A tryptophan on a surface loop is the landmark of this site on CcmG (DsbE), a thiol:disulfide interchange protein of cytochrome c biogenesis from Hyphomicrobiales. The binder is a 67-residue minibinder. Every structure and binding effect described here is computed, and none is measured.

Target: MPWRVLAPVAAVFAWFAAEGLAAAELAPWPERTAPSLVLDRLDGPAVDLATLGDRPVIVHFFATWCAPCIEEMASLDALAAQLGAGATILAVDVGEVDARVRNFFRQRPVRFPILLDRDRAAMKRWQVEGLPTSFLLGRDLRPLSRVMEPLDWTSPSVLAALEAAIGDGPDAKPDATKTNTSRRGSAP

Starting design: MDFRRLVDEEMIKHLKRQYEAAESEEDLRIIFNNFVDRLESEKGVELEGDEEENFELFKEFLRKLAQ

Computed backbone of the complex, before any changes:
Amino acid sequence: MPWRVLAPVAAVFAWFAAEGLAAAELAPWPERTAPSLVLDRLDGPAVDLATLGDRPVIVHFFATWCAPCIEEMASLDALAAQLGAGATILAVDVGEVDARVRNFFRQRPVRFPILLDRDRAAMKRWQVEGLPTSFLLGRDLRPLSRVMEPLDWTSPSVLAALEAAIGDGPDAKPDATKTNTSRRGSAP
Amino acid sequence: MDFRRLVDEEMIKHLKRQYEAAESEEDLRIIFNNFVDRLESEKGVELEGDEEENFELFKEFLRKLAQ
Repeated sequence: MPWRVLAPVAAVFAWFAAEGLAAAELAPWPERTAPSLVLDRLDGPAVDLATLGDRPVIVHFFATWCAPCIEEMASLDALAAQLGAGATILAVDVGEVDARVRNFFRQRPVRFPILLDRDRAAMKRWQVEGLPTSFLLGRDLRPLSRVMEPLDWTSPSVLAALEAAIGDGPDAKPDATKTNTSRRGSAP
Repeated sequence: MDFRRLVDEEMIKHLKRQYEAAESEEDLRIIFNNFVDRLESEKGVELEGDEEENFELFKEFLRKLAQ
């Protein structure tokens, strides 16, 4: 009889452990098509996501009052430097006045565009329920993954997922002899 | 309406920063509409009473925060 009581406790512990040990990671985003995104850019022309299907896109929702969003920003900026032209990062500021956002980024420049979701309409269309939230789109804007918590964007598992998305598509690396050249070229 | 009861310290800092940056009545309406939306989505709170009256009271609340 005592061992039967342990089974309920184990179930509660497993639920608790799963919740407490759930690492933030890109998870499957089970949609066939991405929602629209047409927003003003803080410094530059407006952005229409529909025009950006030639490479993977990260759509990152944040706000300047969101402490975990701001803590994450450095790794997202480091990722932008590492990816270069391999992917596009769109950071969407939600529900703030333009001058506040402009002042914030003047002091904290980043390598990616800041888009202005002034009325939170894009946040709602993308079903963002909390901040930060990020979406990974492949080529042709194909939904791949999402994460509803902050990431270290430079972690090996995140980088592997992004590099896989960059390589995804019809012959995305037909000239992938660079790996072999790199091995031979390492003999100076 | 006592907006101070509806906000925590983080929200107060946020509202002060938005108000300090606001350049127009339209900006103040944006701050208000987003405040109302956050109350509903994050706290499950819906403001009672007339929207325009609440907006006028909210603007006065912002002015007091900025003092």

Along with that tryptophan, W65, the target presents the loop G95, E96 and V97, the helical residues A99 and R100, and a largely basic patch of R118, D119, R120 and K124. The binder's first helix meets W65 and the stretch from E96 to R100, while its second runs past V97 and G95 to the basic patch. Each design makes one mutation in the template, the best binder so far.

## Design 1: D27N

Binder D27, in the second helix, rests against target V97. With asparagine here, the design ranks far worse and has no reliable pose. The two side chains are nearly the same size, so the lost charge may matter near this basic site, although D27 forms no salt bridge with the target.

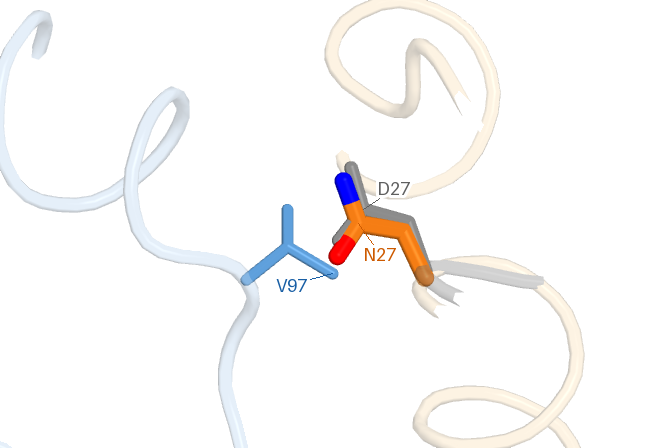
D27N overlaid on the template's pose near V97, with the old side chain gray, the new one orange and target residues blue. Throughout, dashed lines are the polar contacts of just the one model drawn; only those that persist from model to model count as bonds in the text.

## Design 2: H14N

H14N replaces a first-helix histidine that lies against target W65. The modelled interaction gets weaker. N14 still touches W65, and binder I30 gains contact with target V97, but a small amide probably covers the tryptophan less well than a ring does.

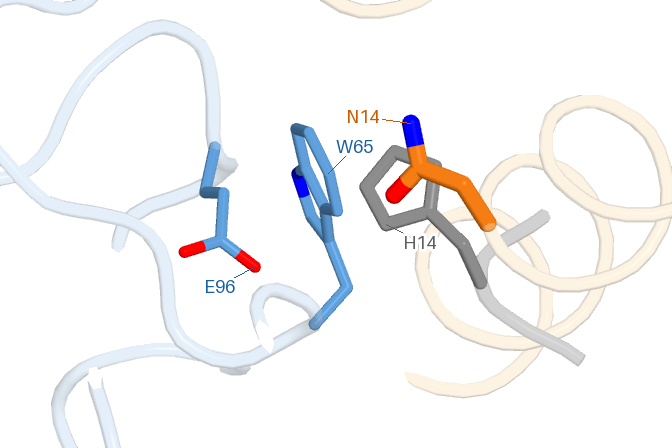
H14N beside target W65 and E96.

## Design 3: N34L

In the second helix, binder N34 hydrogen-bonds to the target backbone at G95 and R118 and packs against G95 and R120. Leucine is predicted to impair binding severely, and no dependable pose emerges. It has similar bulk but cannot make those hydrogen bonds, which likely hold the helix in place.

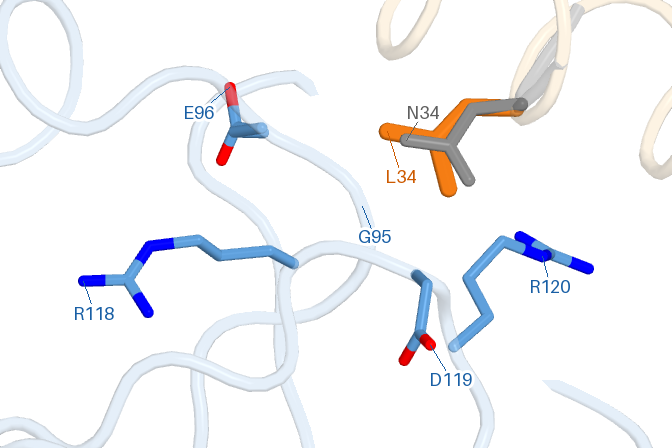
N34L overlaid on the template's pose, near target G95, R118 and R120.

## Design 4: D27Y

D27Y puts an aromatic ring in place of the aspartate touching target V97. This design is expected to be a much weaker binder and cannot be placed with confidence. Crowding may contribute, but what tyrosine shares with the earlier asparagine is the loss of negative charge.

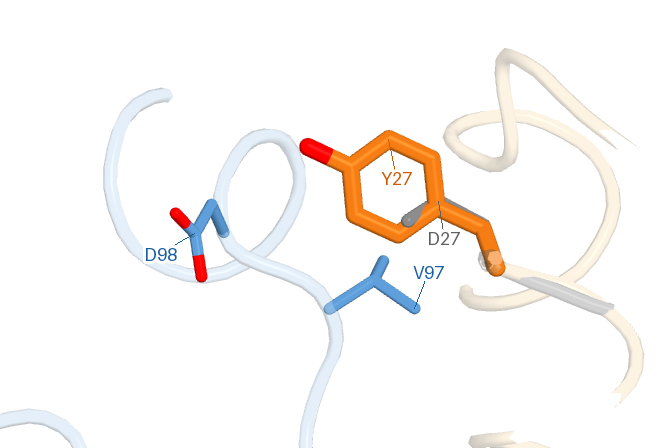
D27Y superimposed on the template's pose beside target V97 and D98.

## Design 5: N34D

N34D turns the amide bonded to the backbone of target G95 and R118 into a carboxylate. The design ranks far worse. D34 touches G95 and forms a salt bridge with target R120, but both backbone bonds vanish, as does the bond from binder Q18 to target E96. Like leucine, aspartate has no side-chain hydrogen-bond donor, and a new charge pair apparently cannot compensate.

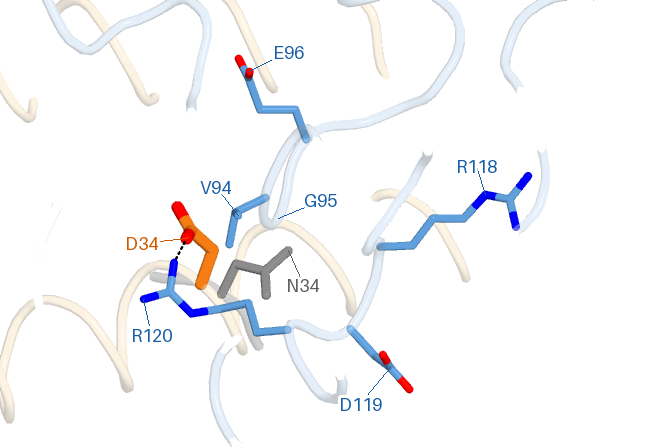
N34D among target G95, E96, R118 and R120.

## Design 6: Q18Y

From the first helix, binder Q18 hydrogen-bonds to target E96 and the V97 backbone, and lies against E96 and R100. With tyrosine, the modelled interaction gets much weaker and the pose becomes uncertain. A large, rigid ring probably cannot reproduce the amide's bonds in this space.

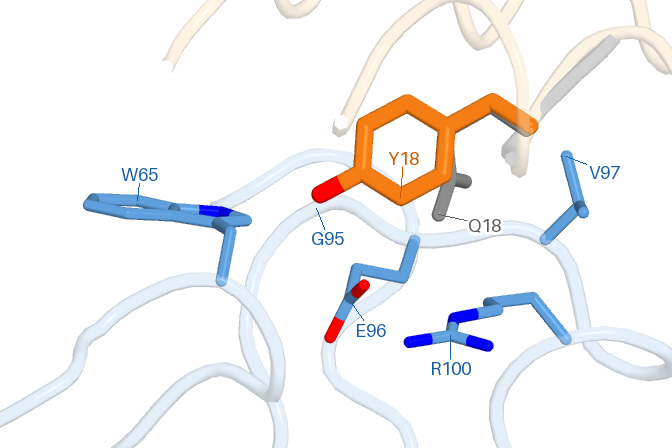
Q18Y overlaid on the template's pose, with target E96, V97 and R100.

## Design 7: A21L

A21L enlarges a first-helix alanine that sits against target A99 and R100. The mutation is predicted to impair binding greatly, leaving no trustworthy pose. The binder and target helices likely approach too closely here to admit leucine.

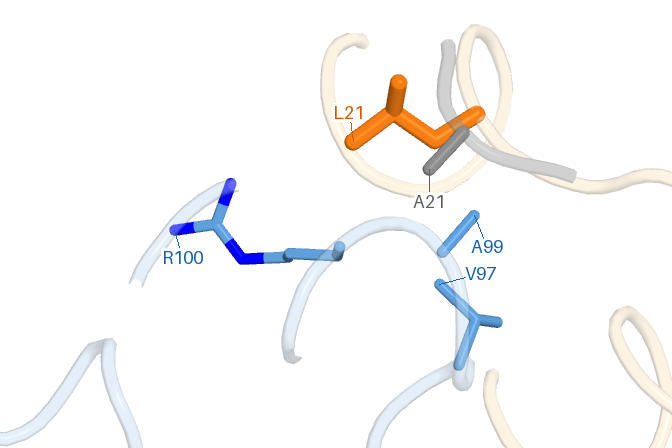
A21L facing target V97, A99 and R100.

## Design 8: R17L

Binder R17, in the first helix, lies against another arginine, target R100. Replacing it with leucine is predicted to improve binding. L17 keeps the contact with R100, so the likely gain is relief from repulsion between positive charges. R17L enters the template.

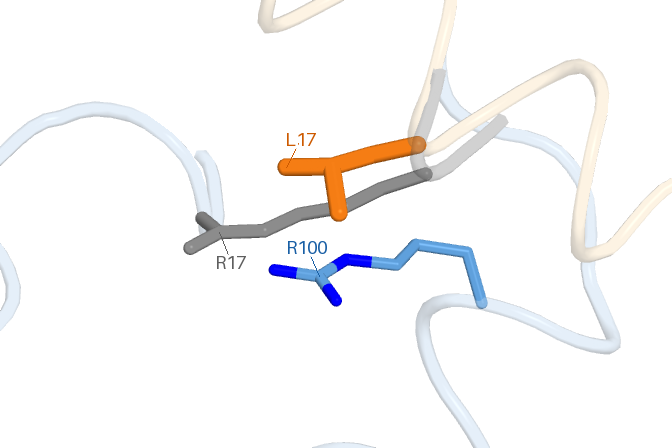
R17L next to target R100.

## Design 9: I30L

I30L alters a second-helix residue that only grazes target V97 and R118. The modelled interaction gets stronger. L30 packs against target V97, R118 and D119, suggesting that moving the branch one carbon outward fits this surface better without adding volume. I30L joins R17L in the template.

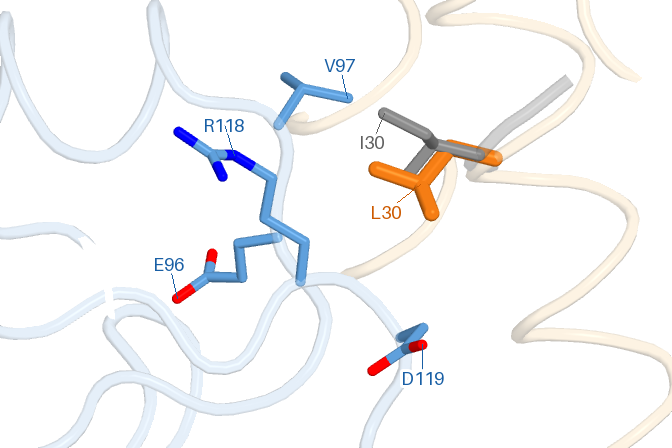
I30L with target V97, R118 and D119.

## Design 10: Q18Y in the updated template

In this template, binder Q18 still bonds to target E96 and the V97 backbone. Substituting tyrosine makes the design rank far worse, again without a reliable pose. The two new leucines apparently do nothing to accommodate the ring.

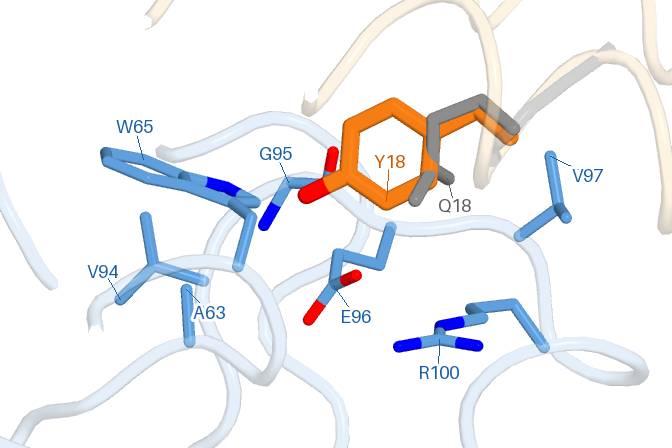
Q18Y superimposed on the template's pose, amid target W65, E96, V97 and R100.

## Design 11: Q18N

Q18N shortens by one carbon the side chain bonded to target E96 and the V97 backbone. The design is expected to be a stronger binder. N18 keeps both bonds and packs against E96, V97 and R100. Binder K13 and L17 now reach target W65, while binder H14 trades a hydrogen bond with W65 for one to the target's G95 backbone. The shorter amide may let the first helix settle closer. Q18N is carried forward.

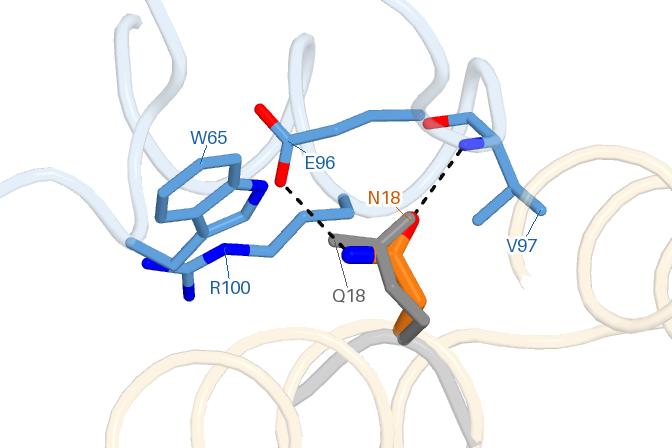
Q18N near target W65, E96, V97 and R100, with the old binder laid onto the new pose.

## Design 12: N18E

N18E exchanges the amide bonded to target E96 and the V97 backbone for a longer, acidic side chain. The modelled interaction gets far weaker. E18 keeps the backbone bond but loses the one to E96, whose negative charge probably repels it. The new contacts of binder K13, H14 and L17 also disappear.

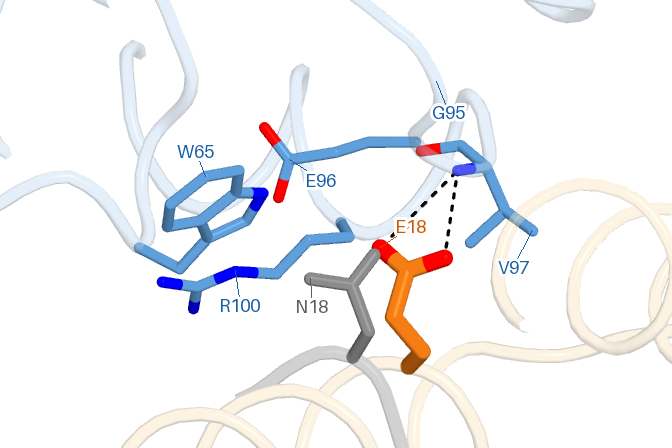
N18E beside target W65, G95, E96 and V97.

## Design 13: N18M

Methionine now replaces binder N18, which nestles against target E96, V97 and R100. The design ranks much worse, and its placement is uncertain. Methionine is flexible and uncharged, so the result suggests that this position needs the amide's hydrogen bonds as well as a good fit.

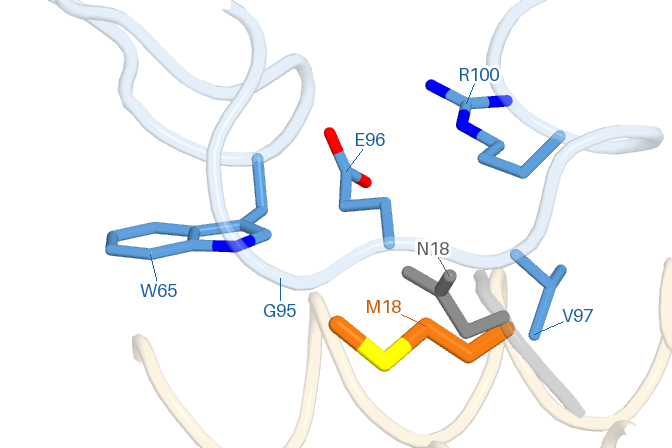
N18M overlaid on the template's pose, near target E96, V97 and R100.

## Design 14: L17Q

L17Q makes the residue touching target W65 and R100 polar. Predicted binding is about unchanged, and the template keeps leucine. Q17 loses the W65 contact but packs against R100 and hydrogen-bonds to it. That two such different neutral residues serve alike supports charge removal as the reason for the gain from R17L.

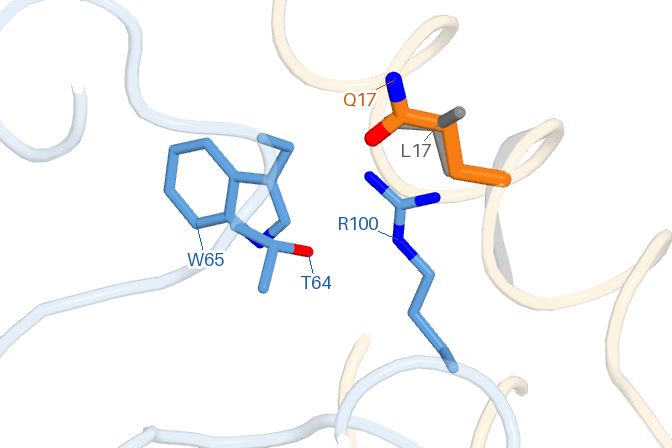
L17Q with target T64, W65 and R100.

## Design 15: L6W

Binder L6 lies in a loop with no lasting target contact. With tryptophan, the design ranks about the same, so L6 stays. W6 also fails to engage the target, and a regained hydrogen bond from binder H14 to target W65 brings no evident benefit.

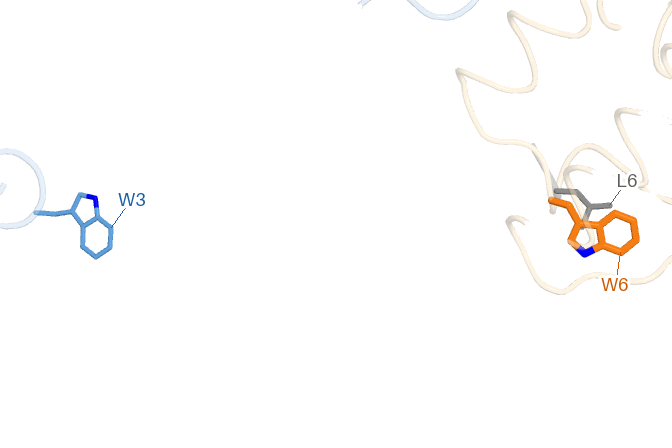
L6W shown with target W3.

## Design 16: E48D

E48D shortens an acidic binder loop residue that has no consistent partner on the target. The modelled interaction is essentially unchanged, and the template stands. D48 likewise finds no partner, which probably explains the indifference.

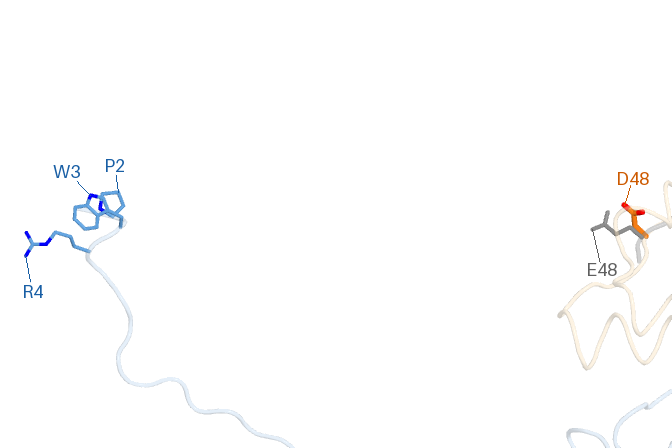
E48D shown with target P2, W3 and R4.

## Design 17: E46D

E46D makes the same substitution at a nearby loop position, also without stable target contact. The design is expected to bind about as well as the template and is not adopted. D46 stays off the interface, and the bond from binder H14 to target W65 reappears, again without apparent effect.

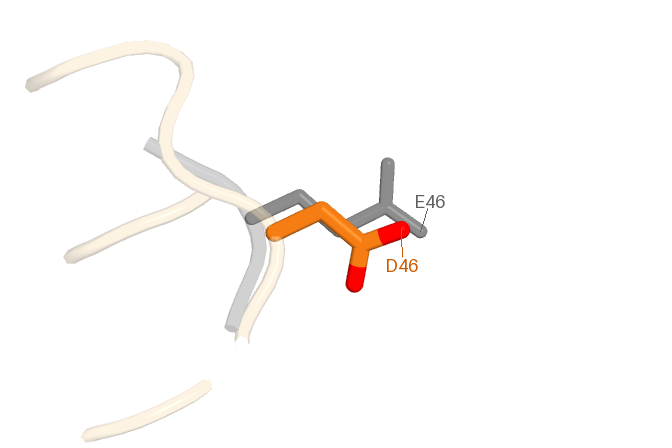
E46D, with no target residue close enough to draw.

## Design 18: E23R

Binder E23, in the loop between the two contacting helices, touches target A99. Reversing its charge with arginine is predicted to impair binding sharply, and no convincing pose remains. The A99 contact alone does not explain this. Repulsion from the target's basic residues or disturbance of the binder loop may contribute.

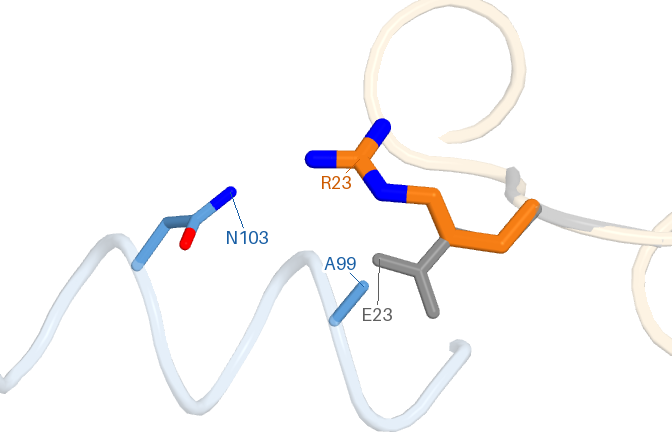
E23R overlaid on the template's pose, beside target A99 and N103.

## What the target asks of a binder

The best binder is design 11, which carries R17L, Q18N and I30L. It ranks far better than the start, and its interface is predicted with confidence.

Final design: MDFRRLVDEEMIKHLKLNYEAAESEEDLRLIFNNFVDRLESEKGVELEGDEEENFELFKEFLRKLAQ

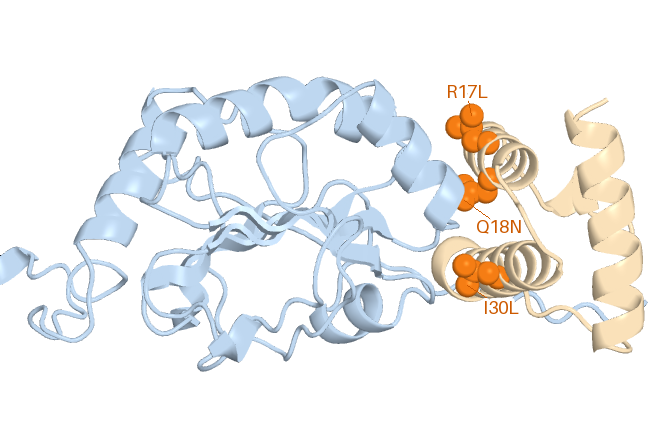
The final complex, with the target pale blue, the binder pale orange and the side chains changed by R17L, Q18N and I30L as orange spheres.

The predictions favor two neutral amides at the heart of the interface: binder N18, bonded to target E96 and the V97 backbone, and binder N34, bonded to the backbone of target G95 and R118. Asparagine ranks above glutamine at position 18, and the acidic and hydrophobic replacements tried at both positions rank far worse.

Around these, the models prefer histidine to asparagine at binder position 14 against target W65, an uncharged residue at 17 beside target R100, a small one at 21 against target A99, and leucine at 30 against target V97 and R118. Binder D37 forms salt bridges with target R120 and K124, though no mutation tests their worth. The predictions also favor keeping binder E23 and D27 acidic, and avoiding bulk at 18 and 21 and like charges beside target E96 and R100. The changes tried at binder positions 6, 46 and 48, off the interface, offer no predicted gain.